Interviewer: The target is the bleomycin resistance protein from Sinomicrobium oceani: MLKAIHPKLPMRNKNQTRDFYLRKLGFKEFGQADFEGYLMIEKDSVQLHFFEFVDLDPKENYGQVYIRTDTIDALYQQLLERNISIHPNGALENKLWGQREFSILDPDNNLLTFGQDIKKHRY

The starting nanobody, numbered sequentially along its chain, is: QVQLQESGGGLVQAGGSLRLSCAASGSGSIILETGWYRQAPGKEREQVAGITRSGGTNYADSVKGRFTISRDNDTVYLQMNSLKPEDTAVYYCAAIAIDLDEHFMLLAYWGQGTQVTVSS

Designer: All structures and binding changes here are computed rather than measured, reflecting a model's assessment of each variant's interface.

Interviewer: Take binder His103 to Gln, Met105 to Leu and Leu107 to Tyr. On the target, the histidine touches Gln64, Leu105 and Leu111, the methionine His87, Asn89 and Leu111, and the leucine Asn89. Does this variant bind more tightly than the starting template?

Designer: No; predicted binding is far weaker, with no reliable pose. At least one original side chain probably matters, but I can't say which.

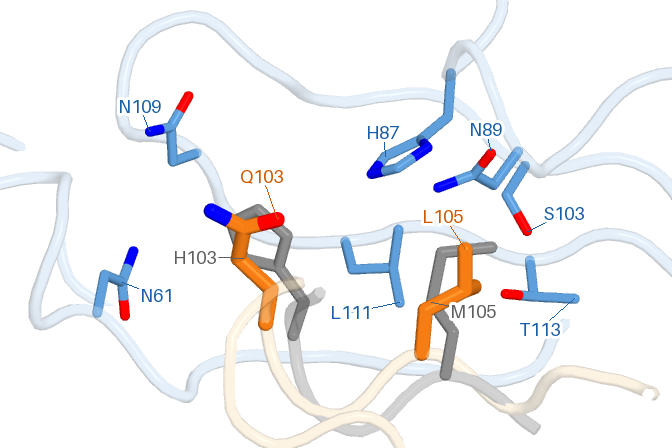
Binder His103 to Gln and Met105 to Leu near target His87, Asn89 and Leu111, with old side chains gray, new ones orange and target residues blue. These views use one predicted model apiece and draw its polar contacts as dashes; the text counts only contacts that most of the models share.

Interviewer: Binder Glu102 hydrogen-bonds to target His87 and Asn89, while Leu107 and Ala108 touch target Asn89 and Leu96, respectively. Do Glu102 to Asp, Leu107 to Pro and Ala108 to Thr leave binding unchanged?

Designer: No, predicted binding drops sharply. The placement is uncertain, though proline might distort this loop, CDR3.

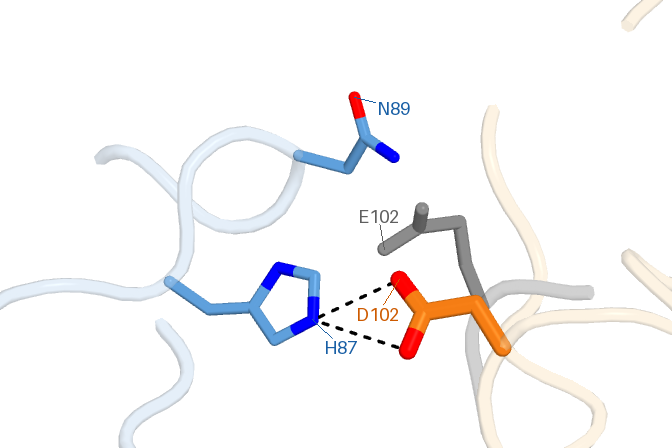
Binder Glu102 to Asp beside target His87 and Asn89.

Interviewer: I'm tempted to drop a variant combining Glu102 to Asp with Ala108 to Val and Asn58 to Ser, whose asparagine makes no steady contact. Would I miss a better binder?

Designer: Yes, it's predicted to bind better and becomes the template. Asp102 keeps the bond to target His87, Val108 covers target Leu96 and Trp97, and Ser58 stays unengaged. Binder His103 leaves target Leu105 but gains Tyr62 and bonds to the Asn61 and Asn109 backbones. The added packing may help, though no edit is isolated.

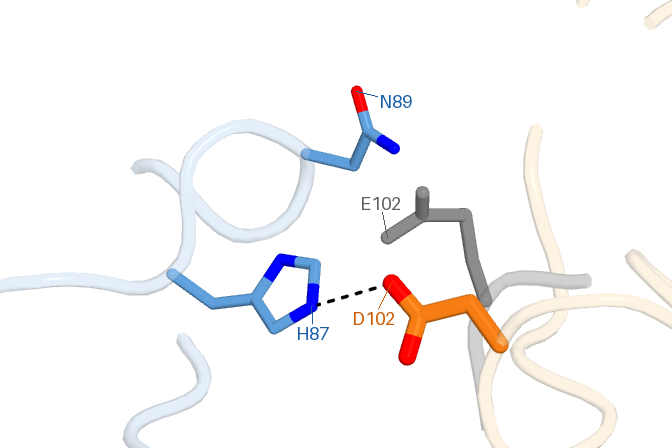
Binder Glu102 to Asp with target His87 and Asn89.

Interviewer: Asp102 to Thr replaces that partner of target His87. Does the variant hold on as well?

Designer: No, less well in the prediction. Threonine rests against target His87 and Asn89 without the hydrogen bond, and binder His103 loses target Tyr62 and its Asn109 bond. Those losses may be responsible.

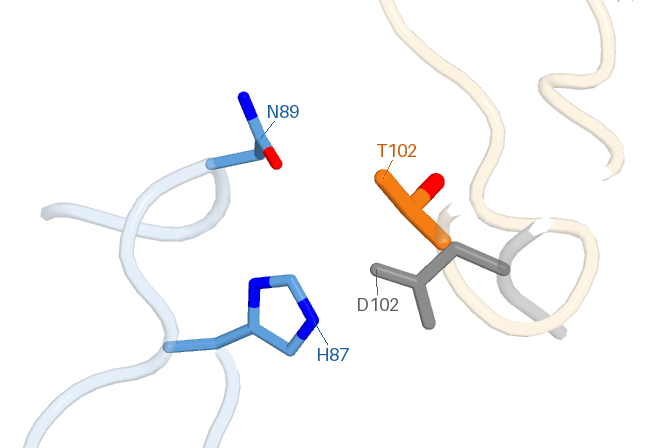
Binder Asp102 to Thr beside target His87 and Asn89.

Interviewer: Binder Ile96 and Val108 touch target Leu96 and Trp97, and Met105 meets target His87, Asn89 and Leu111. Is binding impaired by Ile96 to Tyr, Met105 to Arg and Val108 to Met?

Designer: Yes, computed binding is impaired, and no dependable pose emerges. Extra bulk or charge may suit these largely nonpolar contacts poorly.

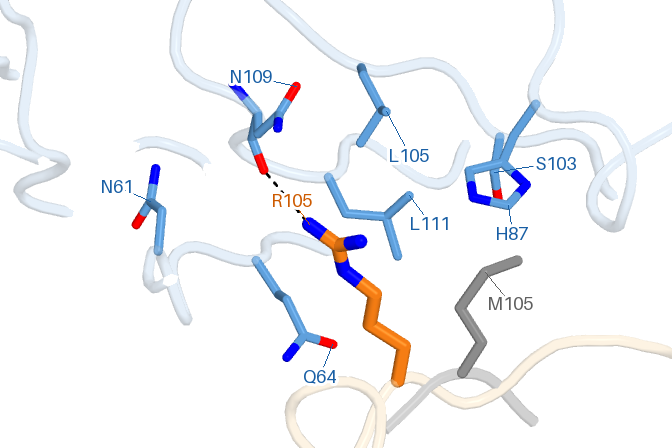
Binder Met105 to Arg near target His87, Leu105 and Leu111.

Interviewer: Would Leu107 to His alone, against target Asn89, hurt how the binder sticks?

Designer: Yes, it's predicted to hurt badly, leaving the placement unresolved. Leucine's shape or nonpolar character seems important, which could partly explain the earlier losses involving this position.

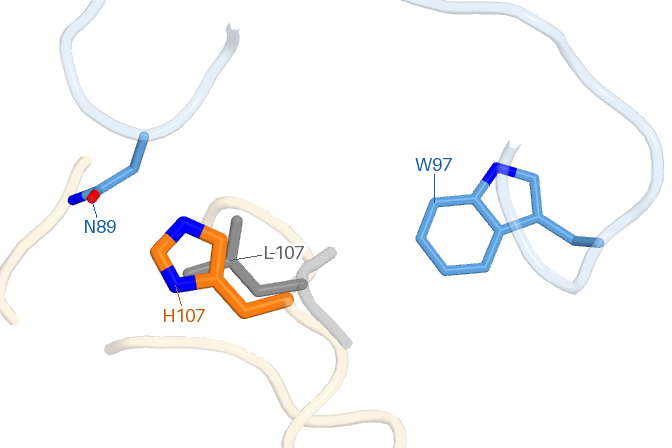
Binder Leu107 to His near target Asn89 and Trp97.

Interviewer: Binder Phe104 leans on target Tyr62, and Val108 on target Leu96 and Trp97. With Phe104 to Tyr and Val108 to Asp, is binding tighter than the template's?

Designer: Yes, far tighter by prediction, making this the template. Tyr104 keeps the same contact. Asp108 retains both neighbors, forms a salt bridge with target Lys95 and hydrogen-bonds to the target's Leu96 backbone. Binder Tyr37, Arg45 and Gln47 also gain target Tyr123. The new polar pairings plausibly outweigh repulsion from nearby target Glu93, though either edit could contribute.

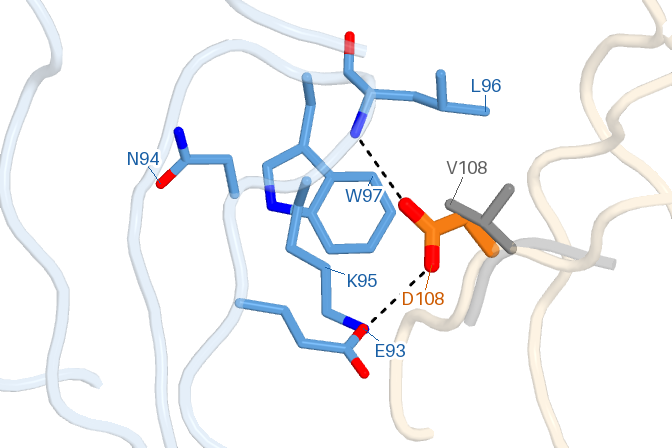
Binder Val108 to Asp among target Glu93, Lys95, Leu96 and Trp97.

Interviewer: Binder Leu106 lies against target Trp97. Does Leu106 to Glu leave binding unchanged?

Designer: Yes, essentially unchanged as modelled, so the template stays. Glutamate still touches the ring, perhaps using its methylene groups in leucine's place.

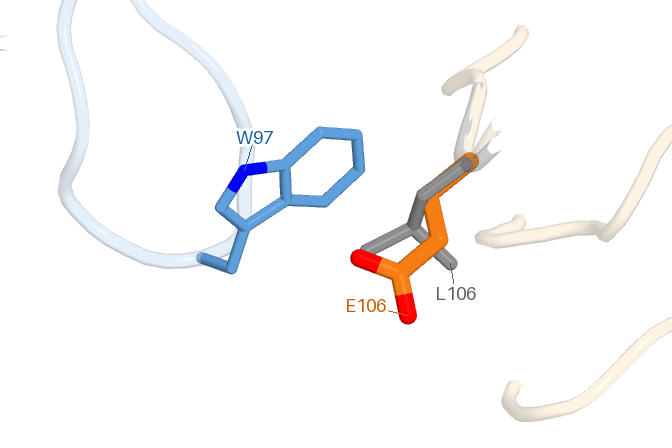
Binder Leu106 to Glu beside target Trp97.

Interviewer: Consider Ile96 to Val, at target Leu96 and Trp97, with Asp102 to Thr, at target His87. Would skipping it mean missing a better binder?

Designer: No, drop it; predicted binding declines. Valine keeps both contacts and threonine bonds to target Asn89, but binder His103 loses packing against target Tyr62, Gln64 and Asn109. That loosening may be the cost.

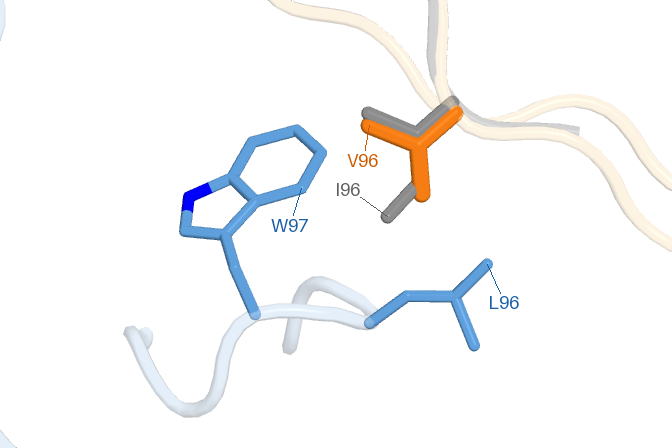
Binder Ile96 to Val beside target Leu96 and Trp97.

Interviewer: Binder Ala94 grazes target Leu96, and Leu107 sits against target Asn89. With Ala94 to Pro and Leu107 to Gln, does it hold on as well?

Designer: No, its predicted hold is much weaker. Proline meets target Leu96 and glutamine bonds to the target's Asn89 backbone, but packing on target Tyr123 and Gln64 diminishes. A new hydrogen bond may not compensate for losing leucine, or proline may strain the loop's base.

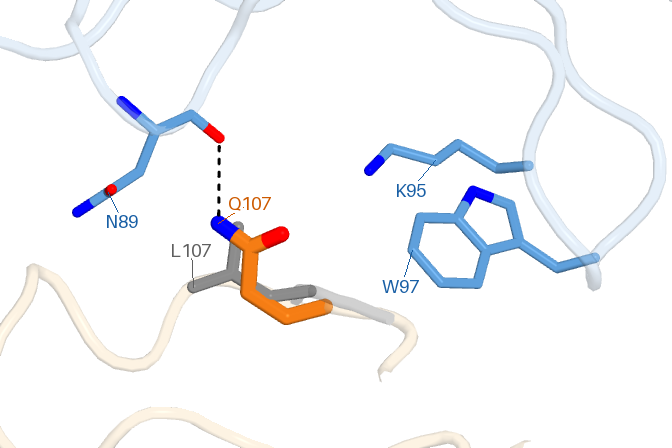
Binder Leu107 to Gln near target Asn89, Lys95 and Trp97.

Interviewer: Binder Asp99 only brushes target Asn89. Is binding impaired by Asp99 to Tyr?

Designer: Not at all; predicted binding is enhanced, and Tyr99 joins the template. It hardly touches the target either, but binder Asp102 gains a bond to target Asn89, and Met105 settles against target His87 and Asn89. The benefit may come indirectly, through loop shape.

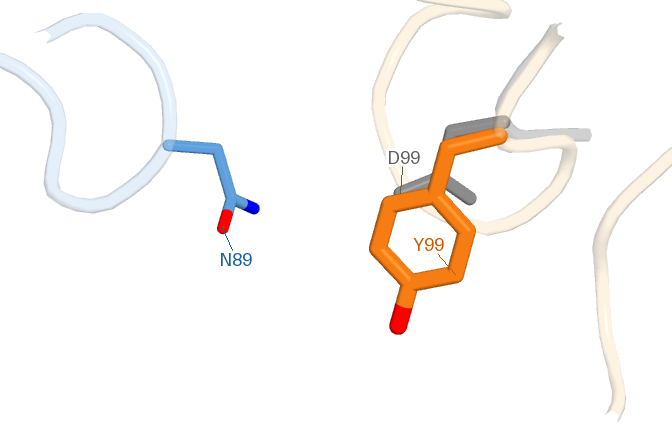
Binder Asp99 to Tyr near target Asn89.

Interviewer: Would Tyr104 to Ser, Leu106 to Glu and Leu107 to Ile hurt? The old residues touch target Tyr62, Trp97 and Asn89, respectively.

Designer: Yes, they're predicted to hurt. Serine scarcely reaches its partner, the other two keep theirs, and binder Asp102 loses its bond to target Asn89. Since Glu106 alone is about neutral, I suspect the serine or isoleucine.

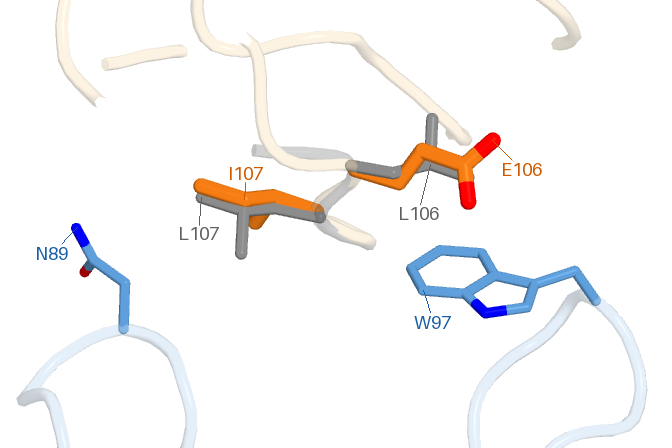
Binder Leu107 to Ile and Leu106 to Glu beside target Asn89 and Trp97.

Interviewer: Binder Asp102 bonds to target His87 and Asn89, and Asp108 pairs with target Lys95. Do Asp102 to Ser and Asp108 to Trp tighten binding?

Designer: No; computed binding is far weaker. Serine shifts to target Asn61 and Tyr62. Tryptophan touches target Lys95 and Leu96 but gives up the salt bridge, backbone bond and Trp97 contact, probably part of the penalty.

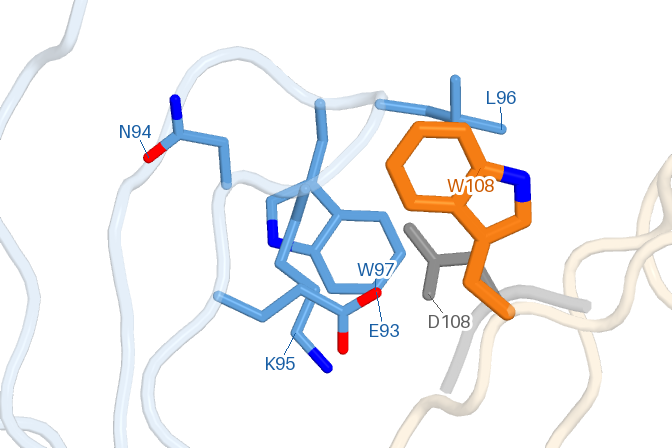
Binder Asp108 to Trp near target Lys95, Leu96 and Trp97.

Interviewer: On this template, with aspartate bonded to target His87 and Asn89, does Asp102 to Thr leave binding unchanged?

Designer: No, predicted binding goes up, and this becomes the template. Threonine now bonds to the target's Lys59 backbone and nestles against Glu60, Asn61 and Tyr62, although binder Tyr104 loses that tyrosine. The same edit loses on an earlier template, so the intervening edits, perhaps Tyr99, seem to open this alternative site.

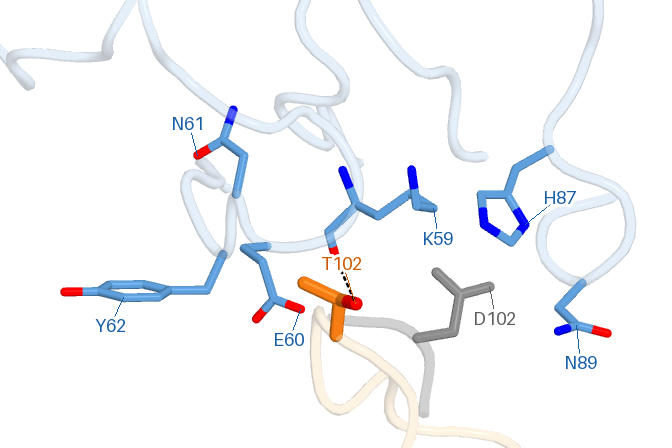
Binder Asp102 to Thr with target Lys59 through Tyr62, His87 and Asn89.

Interviewer: Binder Thr102 occupies that site, Tyr99 skims target Asn89, and Ser54 has no stable contact. Would dropping a variant with Ser54 to Gly, Tyr99 to Asp and Thr102 to Asp cost me a better binder?

Designer: No; predicted binding declines. Asp102 returns to target His87, and Met105 loses target Asn89. Undoing two favorable edits probably explains it, though glycine's effect isn't separated.

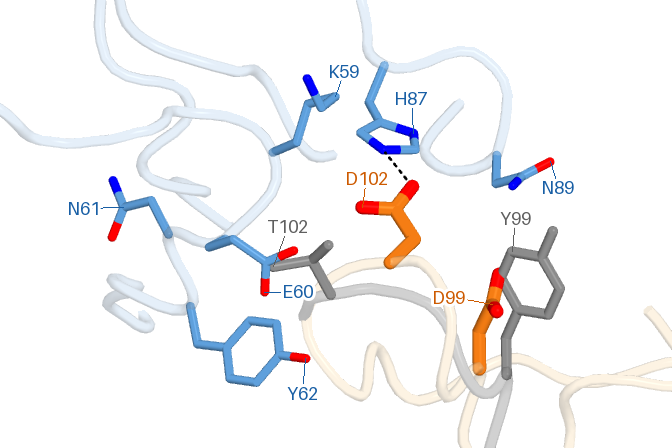
Binder Thr102 to Asp and Tyr99 to Asp with target Lys59 through Tyr62, His87 and Asn89.

Interviewer: Which design is best overall?

Designer: The one carrying Ser58, Tyr99, Thr102, Tyr104 and Asp108, which has a confidently modelled interface and far better predicted binding than the start: QVQLQESGGGLVQAGGSLRLSCAASGSGSIILETGWYRQAPGKEREQVAGITRSGGTSYADSVKGRFTISRDNDTVYLQMNSLKPEDTAVYYCAAIAIYLDTHYMLLDYWGQGTQVTVSS

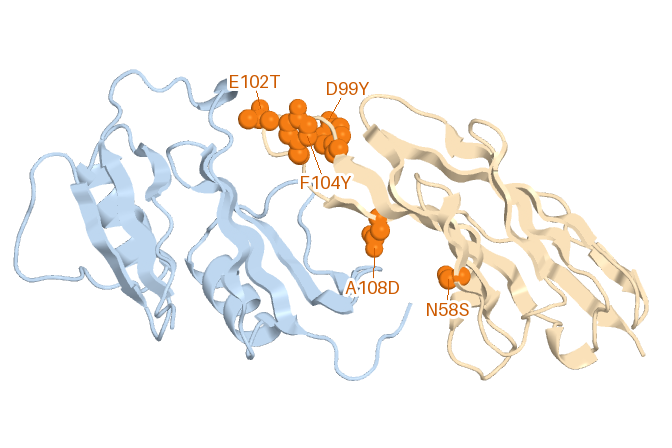
The final complex, with the target pale blue, the binder pale orange and side chains that differ from the start as orange spheres.

Interviewer: What does this target want from a binder?

Designer: The predictions favor an interface carried by CDR3, with framework support at target Tyr123. Target Leu96 and Trp97 take nonpolar and aromatic cover from binder Ile96, Tyr37 and Trp110, beside a small acid at binder 108 for target Lys95. Binder His103 supplies hydrogen bonds to the target's backbone, while Met105 and Leu107 provide nonpolar packing around target Asn89. Tyrosine is favored at binder 99, and threonine at 102 only where it reaches the target's Lys59 to Tyr62 stretch. Binder 106 tolerates glutamate.

Above all, the predictions argue against replacing binder Leu107, since every variant that does so fares worse. They also discourage bulky residues at binder 108 and changes to Ile96, His103 or Met105, though that evidence comes only from combined edits.